# Side-chain changes in a minibinder against ferredoxin

The target is ferredoxin from Enterobacterales, or possibly one domain of it.

Target sequence: MNAEFNDCIALCYRCATACDHCAAACLLDADASEMSVCISLNQQCAALCRVTAQLLAAQSELSEQLCTITSMACQLADWECQKHQHPHCQTCAEICLQCADSCMTVGMAE

Starting binder sequence: DEDEEEEEFKADLFEQMVDNKELIKELVKKGPLPPELARLLKSFAKLFSAFGKRNIRAFIAAVDGGDSSGVSRRAARRARRALRRFDELDDEFQ

Backbone model:
Amino acid sequence: MNAEFNDCIALCYRCATACDHCAAACLLDADASEMSVCISLNQQCAALCRVTAQLLAAQSELSEQLCTITSMACQLADWECQKHQHPHCQTCAEICLQCADSCMTVGMAE
Amino acid sequence: DEDEEEEEFKADLFEQMVDNKELIKELVKKGPLPPELARLLKSFAKLFSAFGKRNIRAFIAAVDGGDSSGVSRRAARRARRALRRFDELDDEFQ
Repeated sequence: MNAEFNDCIALCYRCATACDHCAAACLLDADASEMSVCISLNQQCAALCRVTAQLLAAQSELSEQLCTITSMACQLADWECQKHQHPHCQTCAEICLQCADSCMTVGMAE
Repeated sequence: DEDEEEEEFKADLFEQMVDNKELIKELVKKGPLPPELARLLKSFAKLFSAFGKRNIRAFIAAVDGGDSSGVSRRAARRARRALRRFDELDDEFQ
């Protein structure tokens, strides 16, 4: 298993954790209804990241294609989280950007 | 200058979102996928379309309401094309 896959796996798990934390924190916020898109994107991004890490670890034939999709999910989560002033959103956005770059690199490989 | 760069970035992003929607549809159609993965991809595709189209419409409205440059008009045209493609892809997902 190459080092690039290992780095992507680690970032995917970090990103999933950050997205789940952010979604949970947004649900407890006074403006939770205004955060619905952020919550949904974070929940979906977290789920995609977890499956991507599992497929990379298993060296599945689907890993690279799923990395492409997961990279986009991370970019959208980054974009949505950046719109909000909450520290958990800003932290999540930073980690999502890193994960998106790593997944894009793996997804563009042949 | 900075406003034009942001508009081009958003137009690029909208086009990437369409490409990713197409990839999701191809993966689901090619199958077989593990059932949990197929459900996750279908769920994400719905959220992805709703999020994308909402943001594209807001972008187009903002550009149409302002005094537009050649860059802004090109970005809005790219965004309109992406919106049409999203609608086409949604129709294909019957």

Every structure and binding outcome described here is computed by a prediction model, and none has been measured.

1. As a result of changing Asn20 to Thr in the binder's first helix, predicted affinity increases. The asparagine rests against the target's Met72, while the threonine keeps that contact and also reaches Ile69. Threonine carries a methyl group, which probably suits these greasy neighbors better than a polar amide does. Elsewhere, binder Leu23 picks up target Gln65, and contacts with the target's Leu66, Leu76 and Glu80 thin out. This variant becomes the working design.

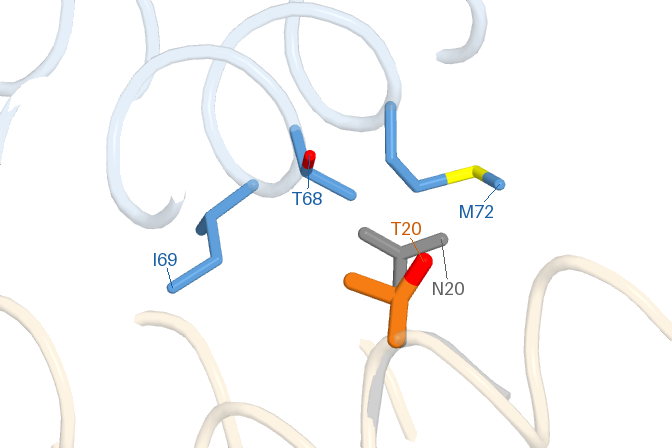
Asn20 to Thr beside target Thr68, Ile69 and Met72, with the old side chain in gray, the new one in orange and the target's residues in blue. These views use one predicted model apiece and draw its polar contacts as dashes; a bond that most other predictions lack is treated as absent in the text.

2. Changing Glu4 to Asp, Glu7 to Ala and Asp19 to Glu renders the binder neither more nor less potent in the prediction. All three sit in the first helix, and none has a lasting contact with the target before or after, which may be why resizing or removing these acidic groups matters so little. Binder Met17 regains its contact with target Leu76, but the working design stays as it is.

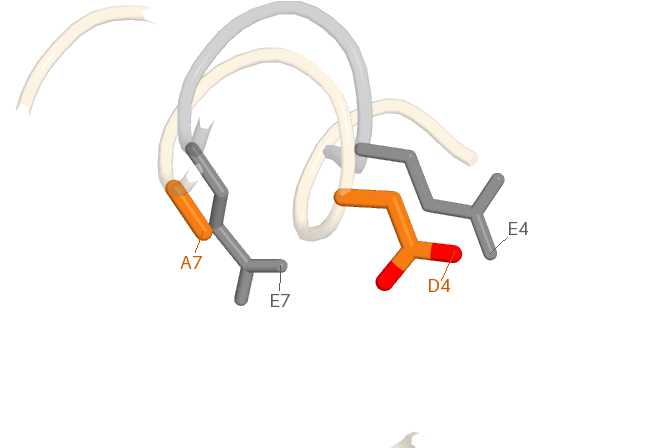
Glu4 to Asp and Glu7 to Ala, with no target residue near enough to draw.

3. Our model estimates that Pro34 to Ser, Ser43 to Gln and Leu47 to Val together leave binding about the same. Position 34, in the loop, engages the target in neither form. On the second helix, Ser43 donates or accepts a hydrogen bond with target Gln44, which the longer glutamine only brushes. Val47 keeps leucine's contacts with target Leu41 and Gln44 but falls short of Ser40. These losses may be minor, or they may be offset by contacts gained elsewhere with the target's Leu66, Leu76 and Trp79. The changes are not kept.

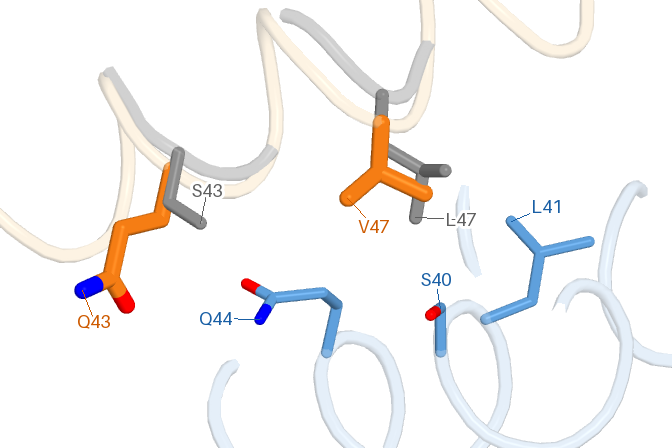
Leu47 to Val and Ser43 to Gln, with target Ser40, Leu41 and Gln44.

4. Following the changes Met17 to Ile, Leu27 to Val and Phe48 to Tyr, the binder is predicted to bind more weakly. On the first helix, Ile17 still meets target Met72 but trades Trp79 for Leu76, and Val27 stays against target Gln65. On the second, Tyr48 lies against target Met72 and Leu76 just as phenylalanine does. Such similar contacts do not explain the decline. Isoleucine and valine branch close to the backbone, which helices tend to dislike, and tyrosine brings a hydroxyl to a nonpolar patch, so any of the three could contribute. All are dropped.

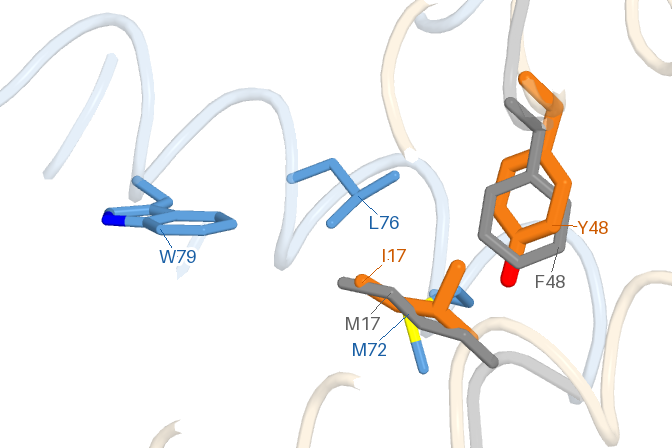
Met17 to Ile and Phe48 to Tyr, with target Met72, Leu76 and Trp79.

5. As a result of Met17 to Trp, Leu33 to Phe and Leu47 to Gln, predicted affinity falls sharply. In the working design, Met17 lies against target Met72 and Trp79, the loop's Leu33 grazes target Leu62, and Leu47 covers target Ser40, Leu41 and Gln44. The model cannot place the variant on the target reliably, so there are no new contacts to compare. The large rings may crowd the interface, or glutamine may be a poor partner for the target's Leu41, but the effects cannot be separated. The working design is unchanged.

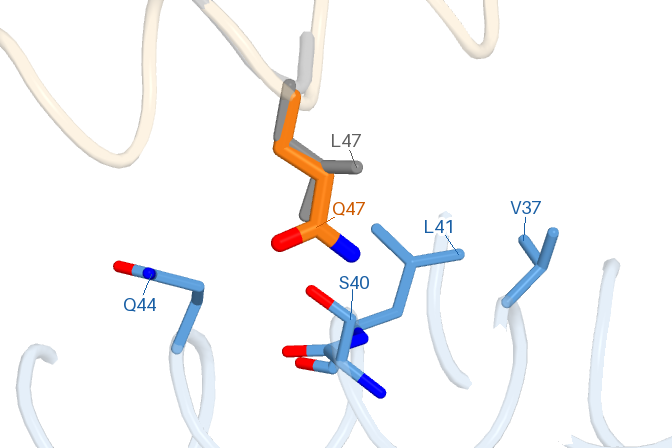
Leu47 to Gln, with target Val37, Ser40, Leu41 and Gln44.

6. Changing Arg39 to Glu leaves the binder's predicted potency about where it was. This reverses a charge on the second helix, yet neither side chain settles against the target. The charge here seems to matter little for binding, and the working design keeps its arginine.

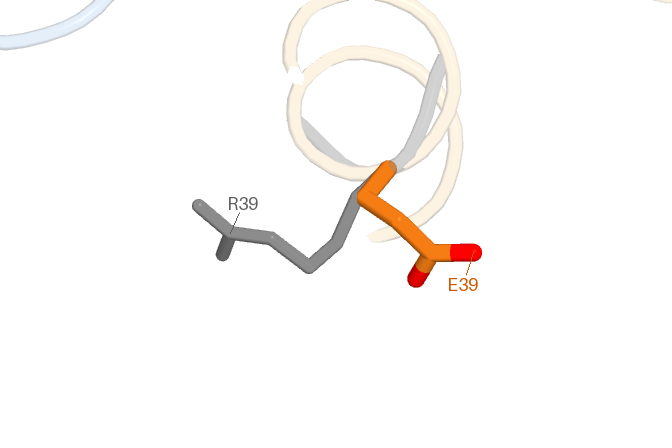
Arg39 to Glu, with no target residue close enough to appear.

7. Our model estimates that Phe14 to Arg, Leu40 to Ala and Phe44 to Val greatly diminish binding. Beforehand, Phe14 on the first helix only skims target Trp79, but the other two are well embedded. Leu40 sits against target Ala47, Leu48 and Val51. Phe44 nestles among target Leu48, Ile69 and Ala73, with a backbone hydrogen bond to Gln44. Afterward, no trustworthy bound arrangement emerges. Shrinking two side chains a turn apart on the second helix plausibly hollows out the hydrophobic center of the interface, though the new charge at position 14 could also hurt. The variant is set aside.

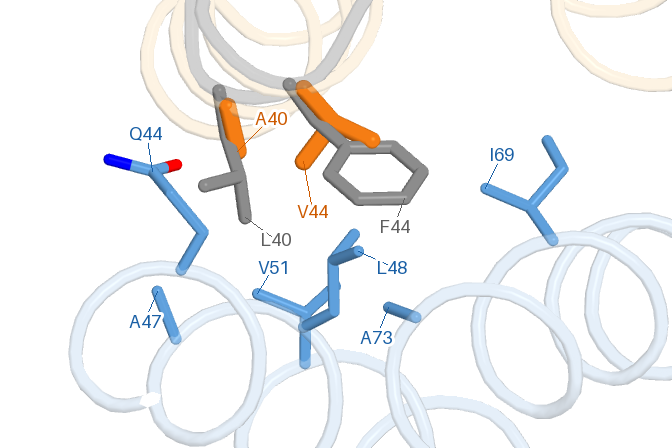
Phe44 to Val and Leu40 to Ala, with target Gln44, Ala47, Leu48, Val51, Ile69 and Ala73.

8. Following the change of Gln16 to Arg in the first helix, the binder is expected to bind about as strongly as before. Glutamine makes only glancing contact with target Met72 and Gln75, whereas arginine forms a hydrogen bond to Gln75. Binder Phe51 also reaches target Glu80. A new hydrogen bond often gains little when both partners could bond to water instead, which may be the case here. Gln16 stays.

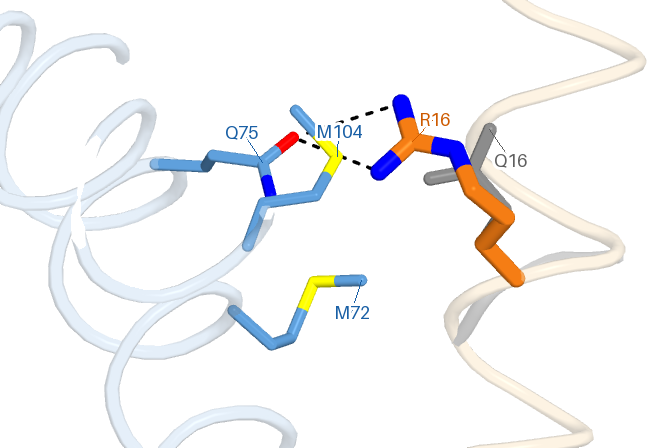
Gln16 to Arg, with target Met72, Gln75 and Met104.

9. With Leu13 changed to Met, predicted affinity holds. Leucine at this first-helix position touches target Met72 and Trp79. The longer, more flexible methionine keeps both and extends to Gln75, and binder Phe51 again meets target Glu80. One medium-sized hydrophobic side chain appears to serve as well as the other, so the working design is left alone.

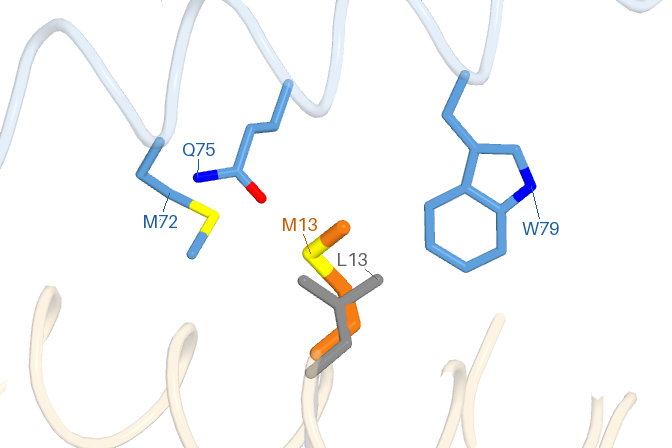
Leu13 to Met, with target Met72, Gln75 and Trp79.

10. Changing Ile24 to Phe, Leu27 to Phe and Phe48 to Ile renders the binder less potent in the prediction. Phe24 stays on target Ile69, Phe27 spreads from target Gln65 to Leu62 and Ile69 as well, and Ile48 retains target Met72 and Leu76. Further contacts appear elsewhere, so lost contact does not account for the result. Two new rings close together on the first helix might strain the fit, or isoleucine might sit poorly at position 48. Touching more of the target is no guarantee of a better design, and these changes are discarded.

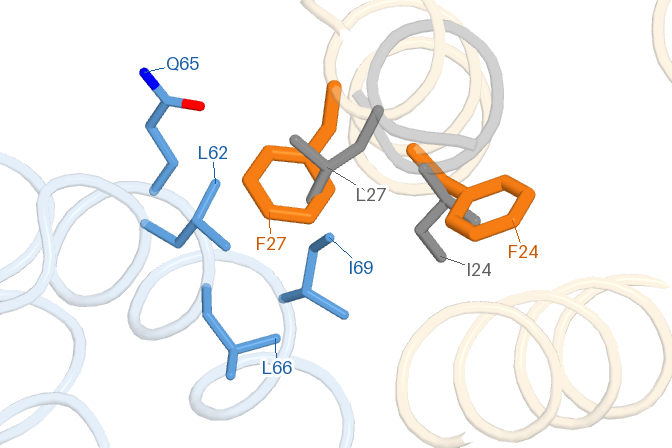
Leu27 to Phe and Ile24 to Phe, with target Leu62, Gln65, Leu66 and Ile69.

11. Our model estimates that Thr20 to Gly, Leu27 to Asn and Leu41 to Ile diminish binding. Glycine gives up threonine's contact with target Ile69 and scarcely reaches Met72. Asn27 stays beside target Gln65, adding a backbone hydrogen bond to it and a contact with Ile69, while Ile41 on the second helix keeps target Ile69 and adds Leu66. The neighbors shift too: despite some gains, binder Met17 loses target Met72, and binder Leu23 loses target Gln65 and Ile69. Glycine may leave a gap and loosen the first helix, although this variant does not isolate its effect. None of the changes is carried forward.

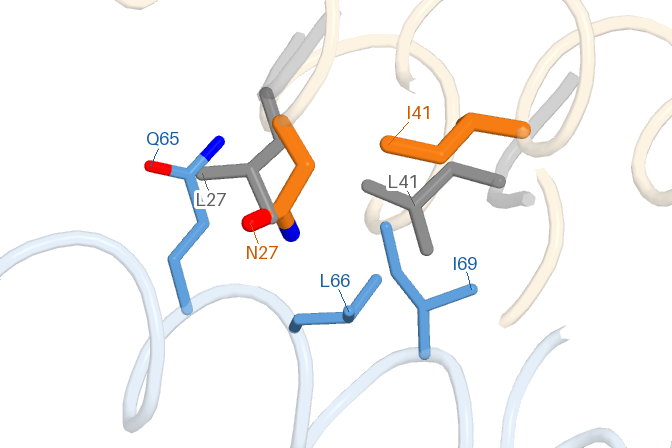
Leu27 to Asn and Leu41 to Ile, with target Gln65, Leu66 and Ile69 and the old binder overlaid on the new pose.

12. Following the change of Arg54 to Lys, modelled binding is about as strong as before. The arginine, on the second helix, just grazes target Val37, and lysine keeps the positive charge without holding any contact. There seems to be little to lose at this edge of the interface. Arg54 remains.

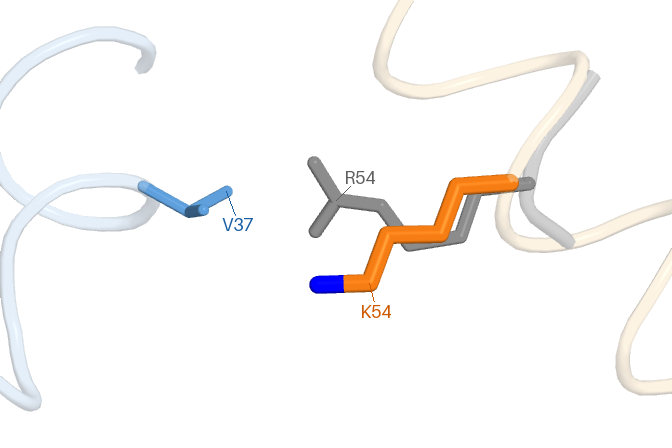
Arg54 to Lys, with target Val37.

13. As a result of Leu27 to Met, Phe44 to Val and Phe51 to Ala, predicted affinity decreases. Met27 meets target Gln65 as leucine does. Val44 keeps target Leu48 but loses Ile69, Ala73 and the backbone hydrogen bond to Gln44. Farther along the second helix, Phe51 spans target Val37, Leu41, Leu76 and Trp79, whereas alanine makes only faint contact with Leu41. Binder Phe48 now reaches target Ala73, among other small shifts. The missing bulk of the rings is a likely cause, but their shares cannot be told apart here. The variant is not kept.

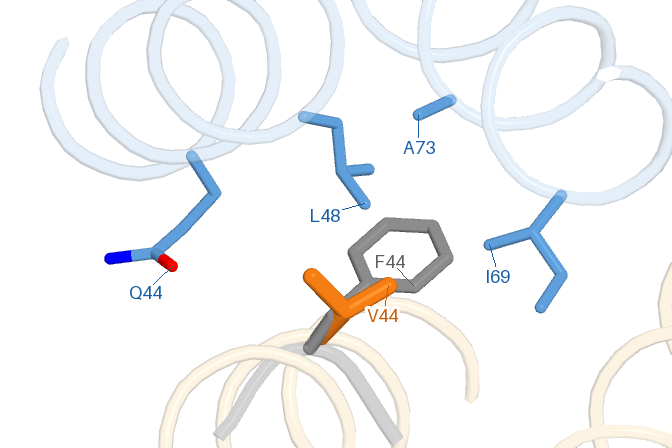
Phe44 to Val, with target Gln44, Leu48, Ile69 and Ala73.

14. Changing Leu40 to Ile makes the binder neither more nor less potent, according to the prediction. Both side chains rest on target Ala47, Leu48 and Val51, and nearby binder Leu37 gains contacts with target Val51 and Leu66. This patch appears to accept different branching when size and hydrophobic character are preserved. The working design retains Leu40.

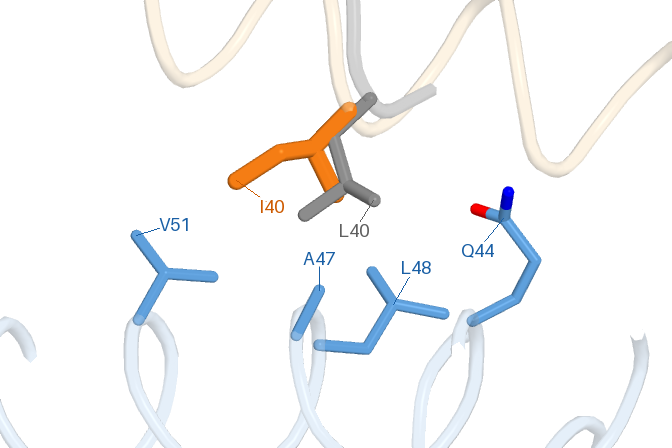
Leu40 to Ile, with target Gln44, Ala47, Leu48 and Val51.

15. Our model estimates that Leu13 to Lys does not appreciably change binding. Lysine loses leucine's contact with target Met72 but still lies against Trp79. Its long carbon chain can perhaps cover the ring while its charged tip stays in water, which would explain why this position takes a charge so easily. The change is not adopted.

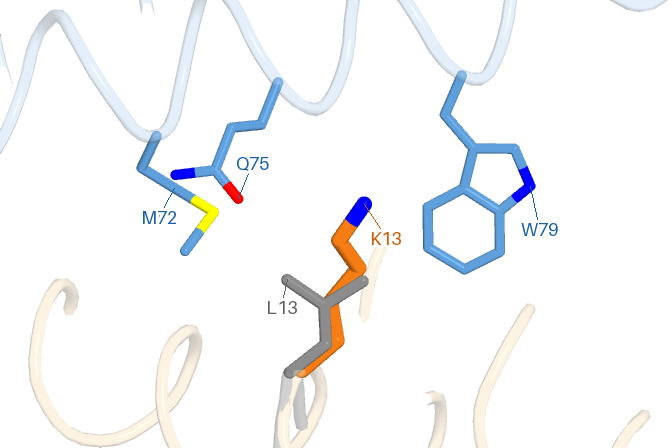
Leu13 to Lys, with target Met72, Gln75 and Trp79.

16. Following the change of Met17 to Arg, the binder is predicted to bind far more weakly. Methionine touches target Met72 and Trp79, and arginine keeps only Met72. Because this change comes alone, the drop belongs to position 17. The lost contact seems too small to explain it, and a likelier cost is forcing a charged group into the nonpolar surroundings of target Met72, Leu76 and Trp79. Just one helical turn separates this spot from binder position 13, where lysine is tolerated. Met17 stays.

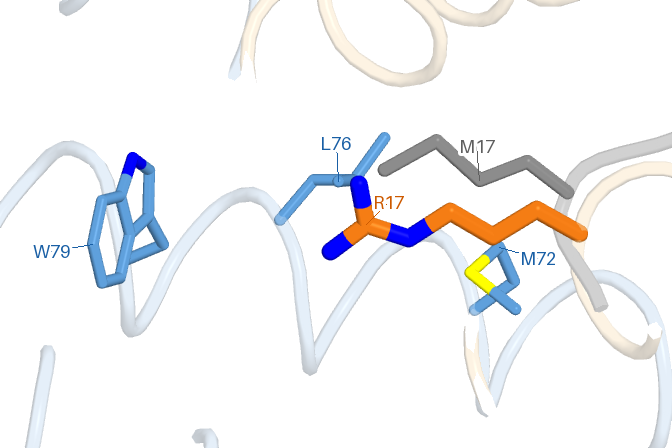
Met17 to Arg, with target Met72, Leu76 and Trp79.

17. As a result of Leu13 to Met, Phe48 to Leu and Phe51 to Gln, predicted affinity increases. Met13 keeps target Met72 and Trp79. Binder Leu48 holds target Met72 but releases Leu76, and Gln51 retains only Val37 from the broad target patch that phenylalanine covers. Other binder residues adjust: Lys10 meets target Trp79, Met17 moves from target Trp79 to Leu76, and Phe44 gains target Met72. Smaller side chains at 48 and 51 may let the helices settle more comfortably, though the contacts alone do not establish this. Leu13 to Met is neutral by itself, which points to the other changes or to the combination. All three enter the working design.

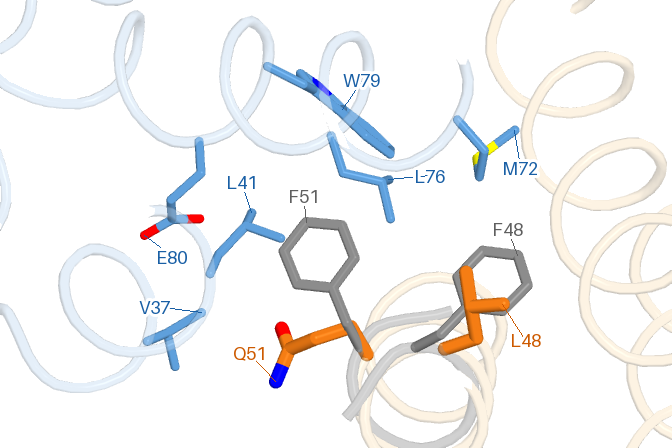
Phe51 to Gln and Phe48 to Leu, with target Val37, Leu41, Met72, Leu76, Trp79 and Glu80.

The best design overall is variant 17, which differs from the start by Leu13 to Met, Asn20 to Thr, Phe48 to Leu and Phe51 to Gln. It is predicted to bind far better than the starting design, and its interface is modelled with confidence.

Final binder sequence: DEDEEEEEFKADMFEQMVDTKELIKELVKKGPLPPELARLLKSFAKLLSAQGKRNIRAFIAAVDGGDSSGVSRRAARRARRALRRFDELDDEFQ

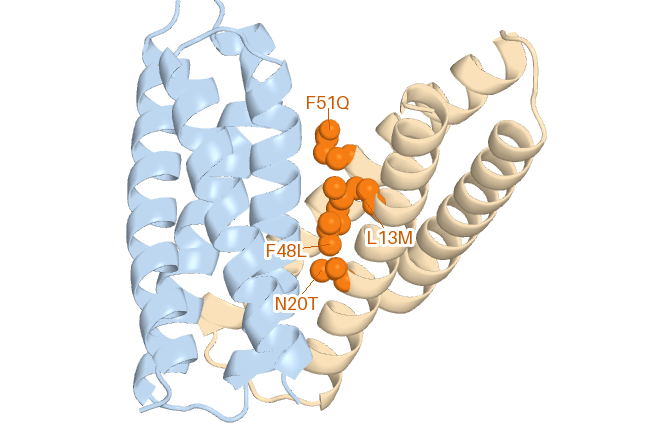
The whole final complex, with the target in pale blue, the binder in pale orange and the side chains that differ from the start as orange spheres.

What does this target want from a binder? The predictions favor two helices covering a largely hydrophobic surface built from the target's Leu48, Ile69, Met72, Leu76 and Trp79. On the binder's first helix, they favor methionine at 17 and threonine over asparagine at 20, the two preferences supported by single changes. Binder Leu23, Ile24 and Leu27 continue this face across target Gln65, Thr68 and Ile69. Every variant replacing Leu27 fares worse, though always alongside other changes. Position 13 is more forgiving and accepts leucine, methionine or lysine.

On the binder's second helix, the predictions favor leucine or isoleucine at 40 and a large hydrophobic side chain at 44, where phenylalanine sits at the heart of the interface. Both variants with valine there lose ground, although each carries other changes. Position 47 takes leucine or valine, and the hydrogen bond from Ser43 appears dispensable. Rings are not required at 48 and 51, where leucine and glutamine are favored in combination with Met13.

Above all, the predictions argue against arginine at binder position 17. With less certainty, since the changes come in groups, they discourage shrinking 40 and 44, putting glycine at 20 or glutamine at 47, and adding bulky rings at 17, 24, 27 or 33. Changes at peripheral positions such as 4, 7, 16, 19, 39 and 54 make little predicted difference, so what the predictions favor most is a well-fitted hydrophobic center.